# Replacements in a minibinder against a putative plant protein kinase

The target was a putative non-specific serine/threonine protein kinase from fabids.

Target sequence: MDPLFLILLLSLAITPPTSSSISDALSEGSSLSVEKPEDALISPGGVFTAGFHQVGNNSYCFAIWFNKPSSSSSPVSYQNRTIVWMANRDQPVNGKRSKLSLLKTGNLILTDAAQSHVWTTTTTSISPARLSLHDSGNLVLLNLKTKVVLWQSFDSPTDTLLPLQPFTRTAILVSTRSQSNFSSGFYKLFFDNDNLLRLLFDGPEISSVYWPNPA

Starting binder sequence: GKIRYKYLPFEHPGIRIWVAVPEGDDERERLVRRLRAVLRKIFDIDMSDDFSDEAEAELEALQDEAIRLLRALGVNPTEEQVRRFKAKRPR

Computed backbone of the complex, before any changes:
């Protein structure tokens, strides 16, 4: 059995509607901060939110999740979020003064409370750039003049593929360590050198092809 | 854009692949949910290391159903894609 069939499931996606709206974008010279809970991007149709998600005591990841209203009987809880992407899953930022900043150089950086760089797109743009969250769940850094995509979250998936998200030979999905620990786990989904989709268990002591069943 | 979507996950150990279905399209949702169930059964047999004649017959029936469900959803896999999907499990 060839797991390429899982990729065919992605063709079932119907293009989500596009619309302009509220705080779906971050401009040059602006930032989103952990200490400001309202600092988030919401895609135009209200499908996804991009913002800081607490992953431990005083530690945070910049993440994307389905923008689903919580029940009125409980407060908004990061435990109820369905996370679909994280920038810094293996290097959480510490402290409430941590922030994601789009520099006037066109570089998108994630800094902790001590101003240490934890994650960056390593991008430059002479023309103004803008970071936008789309209803597809794609977080896109765009050169506003040329319309060239400088960086996008769909090119560096974590443990999840969304509708219309390409899964290419250069991409790898890596499971979480557990339901409560979003750091990189041991199950990996990727295309090998023979163009075969493989699910690999790559543990600390032993690695084995988990699916399809190894010969 | 005015169409709202319901998102359905295809879960593999620690990995999730999401499919969107227009809200109110009950037939398409039914087909996707059945396809999820069929693919889960295929995976379970594949992981069981059960190579009995009964398991192989069930696997083939489930594979054929998965292809029919994809076609009903408007996905037309090539003959090569079908052949690779139905390829005999390596022992």
């Amino acid at each position: 059995m060839d797991p390429l069939f899982l990729i065919l499931l992605l063709s079932l996606a119907i293009t989500p509607p596009t619309s302009s709206s509220i705080s779906d974008a971050l401009s040059e010279g602006s930032s989103l901060s952990v200490e400001k809970p309202e600092d988030a991007l919401i895609s135009p149709g209200g499908v996804f939110t991009a913002g800081f998600h607490q992953v431990g005591n005083n530690s945070y990841c910049f993440a994307i999740w389905f923008n689903k209203p919580s029940s009125s009987s409980s407060p908004v809880s990061y435990q109820n979020r369905t996370i679909v992407w994280m920038a810094n899953r293996d290097q959480p930022v510490n402290g409430k003064r941590s922030k994601l900043s789009l520099l006037k150089t066109g570089n998108l950086i994630l800094t902790d409370a001590a101003q240490s760089h934890v994650w960056t797109t390593t991008t430059t743009s002479i023309s103004p750039a803008r970071l936008s969250l789309h209803d597809s769940g794609n977080l896109v850094l765009l050169n506003l003049k040329t319309k060239v995509v400088l960086w996008q979250s769909f090119d560096s998936p974590t443990d999840t593929l969304l509708p219309l998200q390409p899964f290419t030979r250069t991409a790898i999905l890596v499971s979480t360590r557990s339901q409560s620990n979003f750091s990189s786990g041991f199950y990996k989904l990727f295309f090998d050198n023979d163009n075969l989709l493989r699910l690999l268990f790559d543990g600390p002591e032993i690695s084995s092809v988990y699916w399809p069943n190894p010969a | 854009g005015k169409i709202r979507y319901k998102y359905l996950p295809f879960e593999h150990p620690g990995i999730r692949i999401w499919v969107a279905v227009p809200e109110g399209d009950d037939e398409r949702e039914r087909l996707v949910r059945r396809l999820r169930a069929v693919l889960r059964k295929i995976f379970d047999i594949d992981m069981s290391d059960d190579f009995s004649d009964e398991a192989e017959a069930e696997l083939e029936a489930l594979q054929d159903e998965a292809i029919r469900l994809l076609r009903a959803l408007g996905v037309n896999p090539t003959e090569e894609q079908v052949r690779r999907f139905k390829a005999k499990r390596p022992r």

All structures and effects on binding were computational predictions, and none was measured.

## Round 1

The model indicated that V19F/M47W weakened the interface. Binder Val19 had rested against target Leu12, whereas Phe19 only grazed target Pro163. Binder Met47 had engaged target Tyr210 and Trp211, but Trp47 retained only Tyr210. Neither larger side chain improved packing, and the starting design remained the running best.

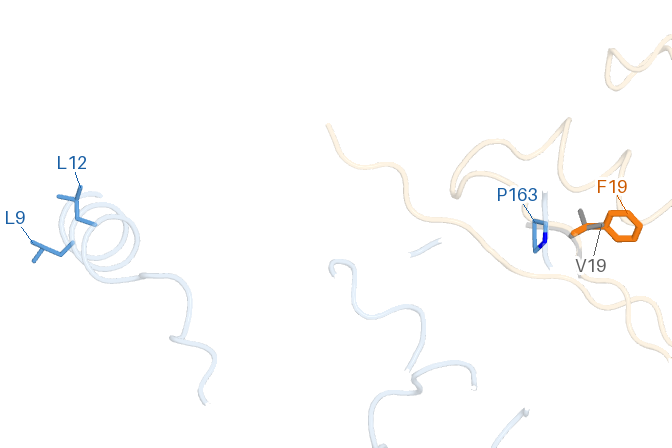
V19F near target Leu9, Leu12 and Pro163, with the old side chain gray, the new one orange and target residues blue. Throughout, dashed lines are the polar contacts of just the one model drawn; the text counts only contacts that most of the models share.

## Round 2

The G14A/P90R variant was predicted to bind less tightly than the running best. Binder Ala14, like the glycine, merely brushed the target. Binder Pro90 had lain against target Asn213, while Arg90 scarcely reached target Ala215. Binder Tyr5 also lost its hydrogen bond to the backbone of target Thr15.

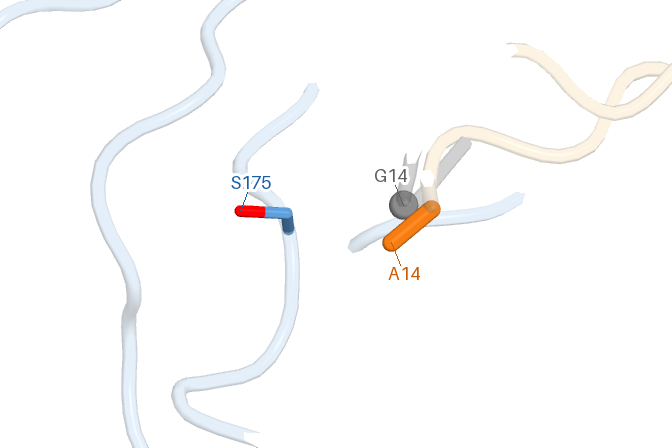
G14A beside target Ser175.

## Round 3

In the running best, G14K/Q81I seemed unfavorable to predicted binding. Binder Lys14 gained packing against target Tyr187, and binder position 81 switched from target Leu8 to Phe5. These contacts did not explain the decline, although the hydrogen bond from binder Tyr5 again disappeared.

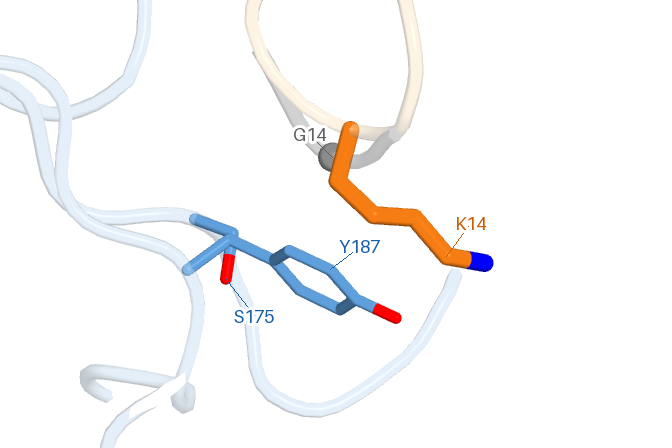
G14K with target Ser175 and Tyr187.

## Round 4

With I17K/Q81L/R84Y/F85M, computed binding came out far weaker than for the running best, and the binder could not be placed reliably. Binder Ile17 had contacted target Leu10 and Leu161, nonpolar neighbors that would probably accommodate a charge poorly. R84Y also removed the charge that had paired with target Asp2, but the individual effects were not separable.

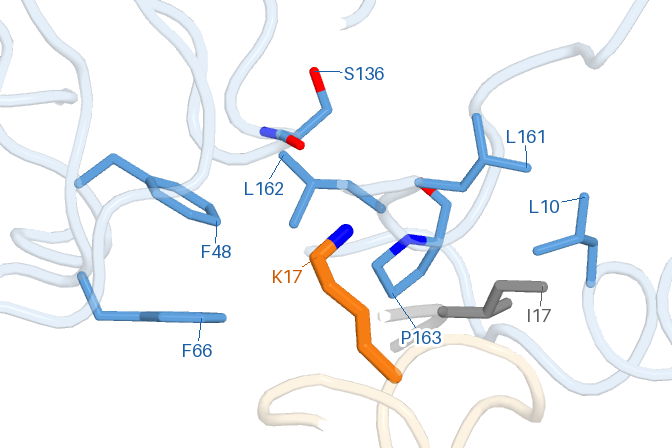
I17K superimposed on the earlier pose, near target Leu10, Phe48, Phe66 and Leu161.

## Round 5

According to the model, G14Y/L70M/F85V/R89T greatly weakened the interface. No dependable pose emerged. Binder Leu70 and Phe85 had both leaned on target Phe5, so disturbed hydrophobic packing was one possible cause, and a bulky ring in place of the loop glycine was another.

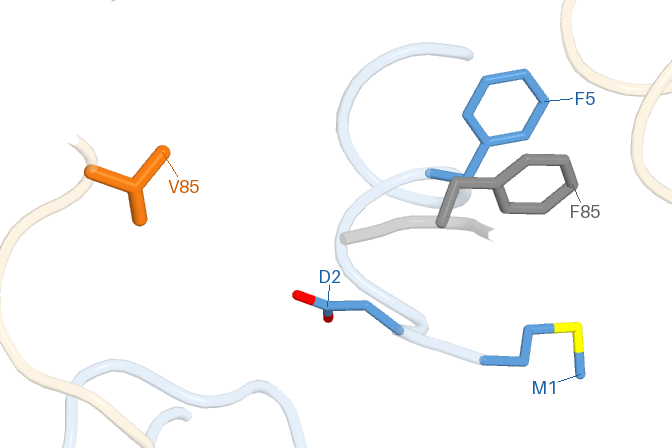
F85V overlaid on the earlier pose, with target Met1, Asp2 and Phe5.

## Round 6

The I15Y/I17L/W18L/A20G variant was predicted to bind far less tightly than the running best, and its placement was uncertain. All four replacements lay in the binder's second strand, which had shared backbone hydrogen bonds with target Asp159 and Leu161. Binder Ile15 had met target Leu173 and Leu189, while binder Trp18 had covered target Phe66, Thr82, Leu162 and Pro163. The result suggested that side-chain shape mattered along this strand, beyond hydrophobicity alone.

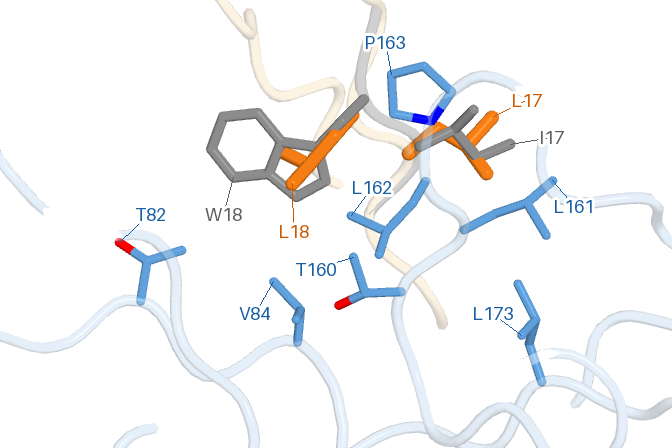
W18L/I17L among target Thr82, Leu161, Leu162, Pro163 and Leu173.

## Round 7

V19F/L70M appeared inconsequential for predicted binding and was not retained. Binder position 19 traded target Leu12 for Leu10, and binder position 70 lost its contact with target Phe5. Because V19F was tolerated here, M47W became the likelier cause of the decline in round 1, although neither was tested alone.

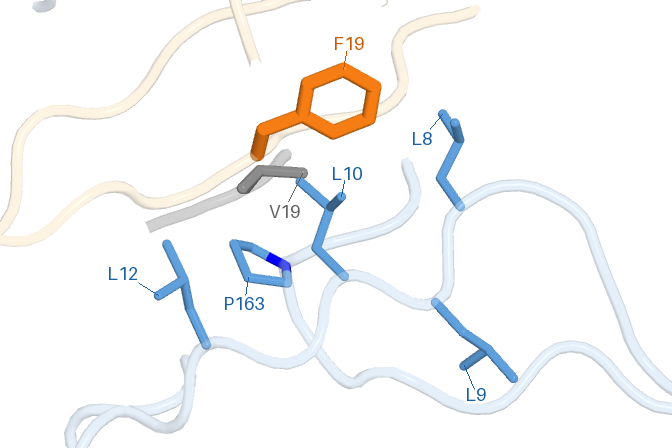
V19F with target Leu8, Leu9, Leu10, Leu12 and Pro163.

## Round 8

With G1E/Y5V/Y7K/F85E, modelled binding came out much weaker than for the running best, and the pose changed. Binder Tyr7 had nestled against target Val47, Phe66 and Pro163, and binder Phe85 against target Phe5. Their charged successors made no lasting contact, consistent with a poor match to nonpolar surfaces. Binder position 5 left target residues 14–17 for target Pro163.

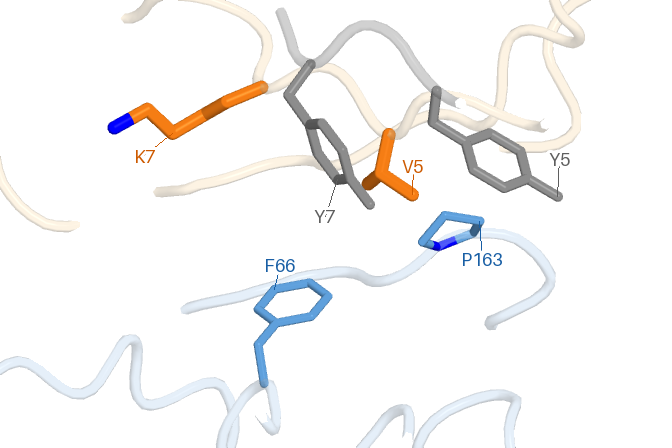
Y5V/Y7K near target Phe66 and Pro163, with the old binder superimposed on the new pose.

## Round 9

The model indicated that L35V/P90R strengthened the interface, and both replacements were carried forward. Binder Leu35 had hardly reached the target, and Val35 made no persistent contact. Binder Arg90 lay against target Ala215, replacing the proline's contact with target Asn213. Elsewhere, binder His12 gained a hydrogen bond to target Tyr210, and binder Ile15 reached target Tyr187. The gain cast suspicion on G14A, the partner of P90R in round 2.

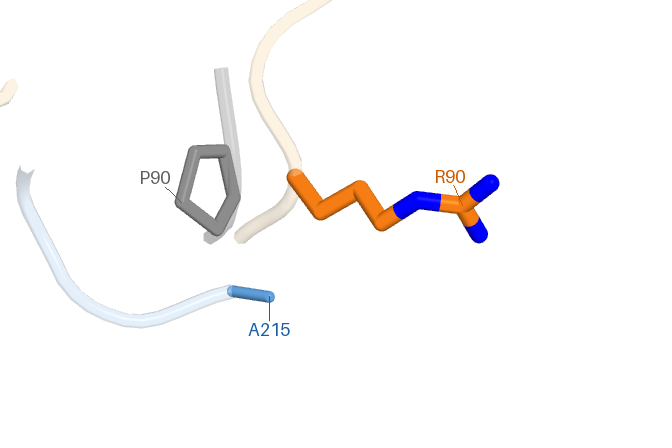
P90R beside target Ala215, with the old binder overlaid on the new pose.

## Round 10

The F10Y/G14Y variant was expected to bind much less tightly than the running best. Binder Phe10 had contacted target Ile7 and Leu10, but Tyr10 held neither, perhaps because its hydroxyl suited them poorly. In the running best, binder Gly14 had formed a backbone hydrogen bond with target Thr176, which the tyrosine did not preserve.

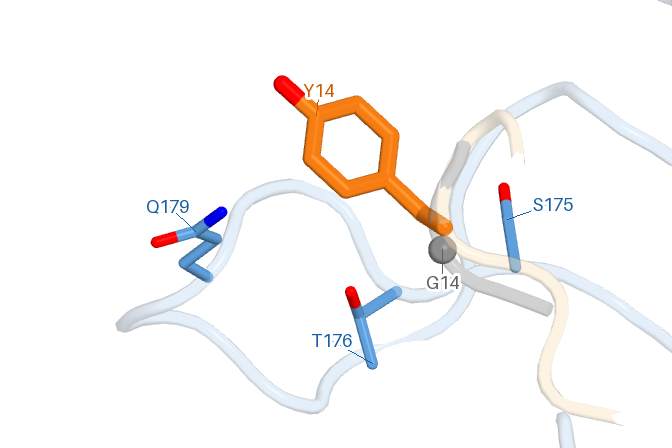
G14Y with target Ser175, Thr176 and Gln179.

## Round 11

H12L/P13E seemed favorable to predicted binding and entered the running best. Binder His12 had contacted target Leu199 and hydrogen-bonded to target Tyr210. Afterward, binder Leu12 kept the Leu199 contact, while binder Glu13 took over the hydrogen bond and packed against target Tyr187 and Tyr210. This division of roles plausibly helped, matching leucine with leucine and a carboxylate with the tyrosine hydroxyl.

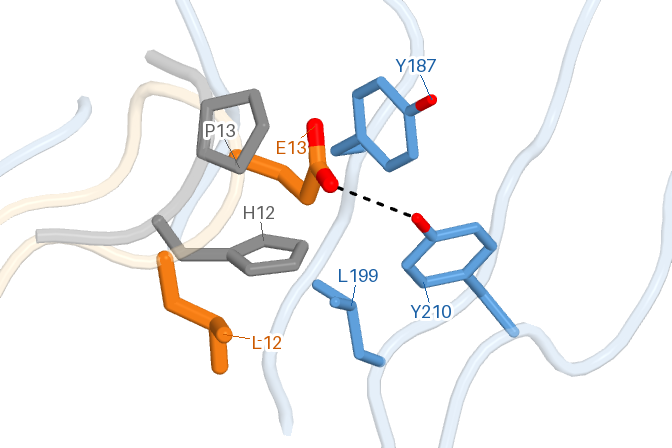
H12L/P13E with target Tyr187, Leu199 and Tyr210.

## Round 12

With E13I/I17Y/A20F/F43L, computed binding came out far weaker than for the running best, with no trustworthy pose. Isoleucine could not reproduce the side-chain hydrogen bond from binder Glu13 to target Tyr210. Rings replacing binder Ile17 and Ala20 may have crowded target Leu161 and Pro163, while F43L removed an aromatic partner of target Trp211.

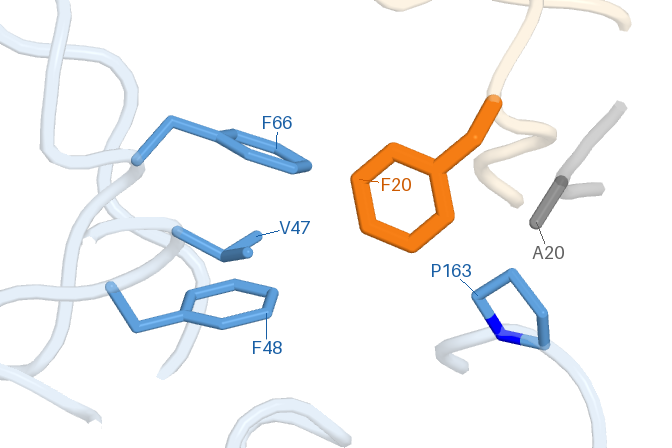
A20F near target Val47, Phe48, Phe66 and Pro163.

## Round 13

In the model, Y7L/E13V/G14V/M47Y sharply weakened the interface. The binder's position was unresolved, so only the former contacts offered clues. The replacements removed the ring facing target Phe66, the carboxylate facing target Tyr210 and the flexible loop glycine, and added bulk beside target Trp211. Any of these could have contributed.

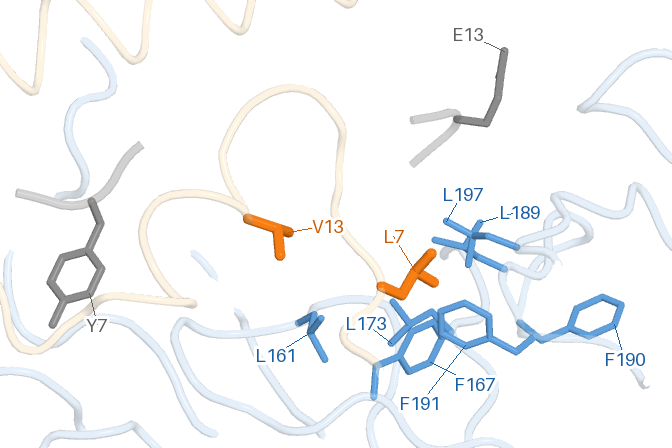
Y7L/E13V superimposed on the earlier pose, with target residues including Leu161, Leu173 and Leu189.

## Round 14

The Y7R/E13W variant was predicted to bind less tightly than the running best and adopted a different pose. Binder Arg7 lost the tyrosine's contacts with target Val47, Phe66 and Pro163, as lysine had in round 8. Binder Trp13 rested on target Tyr187 and Leu199 but lacked the hydrogen bond to target Tyr210.

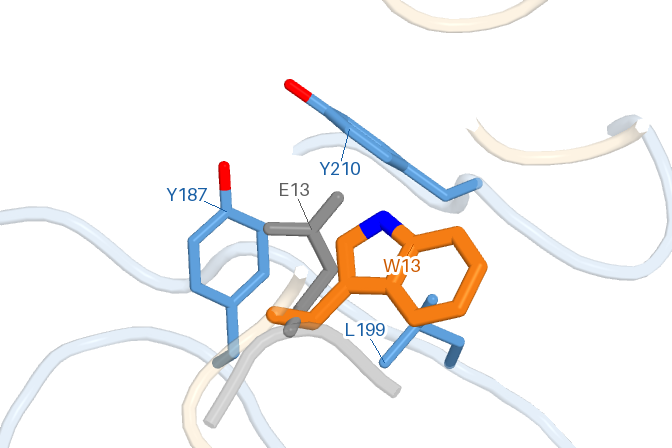
E13W with target Tyr187, Leu199 and Tyr210.

## Round 15

V35L/D46E appeared to make little difference to predicted binding and was not kept. Binder Glu46 preserved the aspartate's packing and hydrogen bond with target Trp211, though not its backbone bond to target Asn213. Restored binder Leu35 made no stable contact, hinting that P90R had mattered more than L35V in round 9.

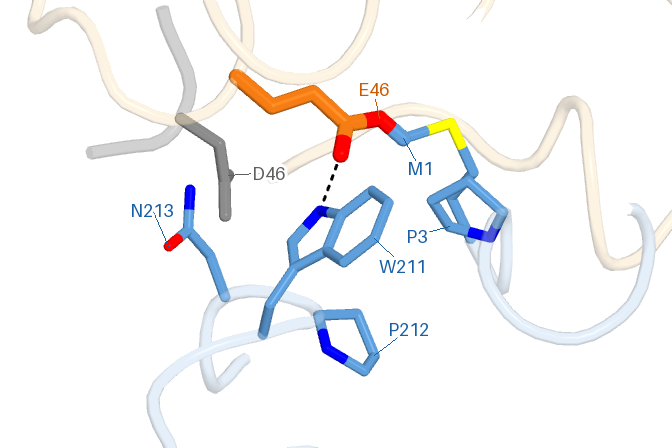
D46E near target Trp211, Pro212 and Asn213.

## Round 16

With L12M/A20V, modelled binding came out far weaker than for the running best. Binder position 12 moved from target Leu199 to Leu189, while binder Val20 kept target Pro163 and added target Ile14. Binder Arg90 lost its packing against target Ala215. These modest shifts did not readily explain so large a decline.

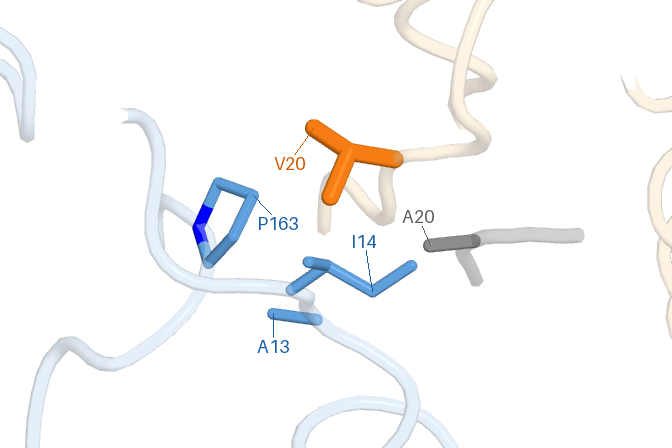
A20V with target Ala13, Ile14 and Pro163.

## Round 17

The model indicated that E13D/R16T/W18Y/M47I strengthened the interface, and the variant became the running best. Binder Asp13 kept the hydrogen bond to target Tyr210. Binder Thr16, a residue type well suited to strands, preserved backbone pairing with target Asp159 and Leu161. Binder Tyr18 exchanged target Thr82 for Thr160 but retained the tryptophan's other contacts, and binder Ile47 held target Trp211 while releasing Tyr210.

Binder Asp46 swapped its hydrogen bond with target Trp211 for one to the backbone of target Asn213. Binder Arg89 also reached Asn213, and binder Arg90 gained a backbone hydrogen bond with target Pro214. No single replacement could be credited.

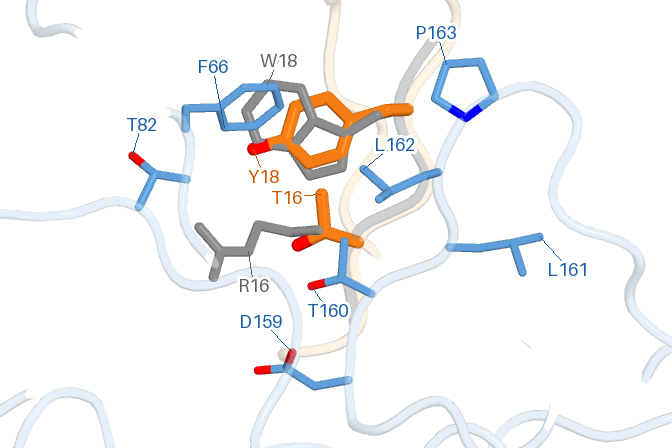
R16T/W18Y with target Phe66, Thr82 and Asp159 through Pro163.

## Final design and target preferences

The best design carried H12L/P13D/R16T/W18Y/L35V/M47I/P90R. It was predicted to bind far better than the starting design, and its interface was modelled with confidence.

Final binder sequence: GKIRYKYLPFELDGITIYVAVPEGDDERERLVRRVRAVLRKIFDIDISDDFSDEAEAELEALQDEAIRLLRALGVNPTEEQVRRFKAKRRR

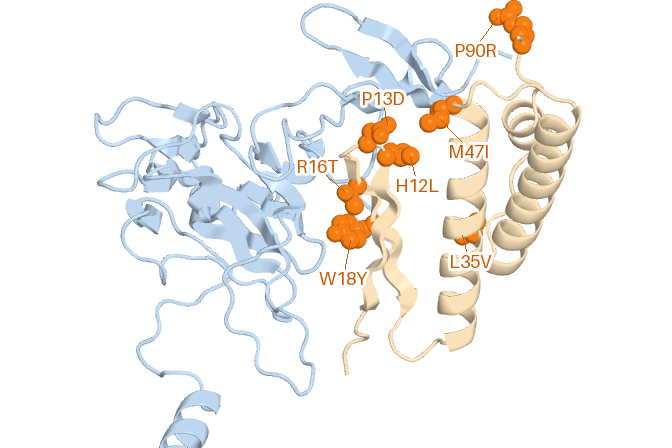
The final complex, with the target pale blue, the binder pale orange and side chains that differed from the start as orange spheres.

The predictions favored a binder strand paired through the backbone of positions 16 and 18 with target Asp159 and Leu161. Aromatic binder residues at 7 and 18 covered target Phe66 and Pro163, with the small binder Ala20 alongside. Aliphatic binder Ile15 and Ile17 met the nonpolar surface around target Leu161, Leu173 and Leu189.

Beyond this core, the favored binder offered leucine at 12 to target Leu199 and an acidic residue at 13 to target Tyr210. Hydrophobic binder Phe43 and Ile47 engaged target Trp211, while binder Asp46, Arg89 and Arg90 held the target's C-terminal residues.

The predictions disfavored binders with a positive charge at 7, a nonpolar replacement for the acid at 13, a large aromatic at 47, or any tested replacement of Gly14, Ile17 or Ala20. Each of these changes came with others, so the individual preferences remained inferences.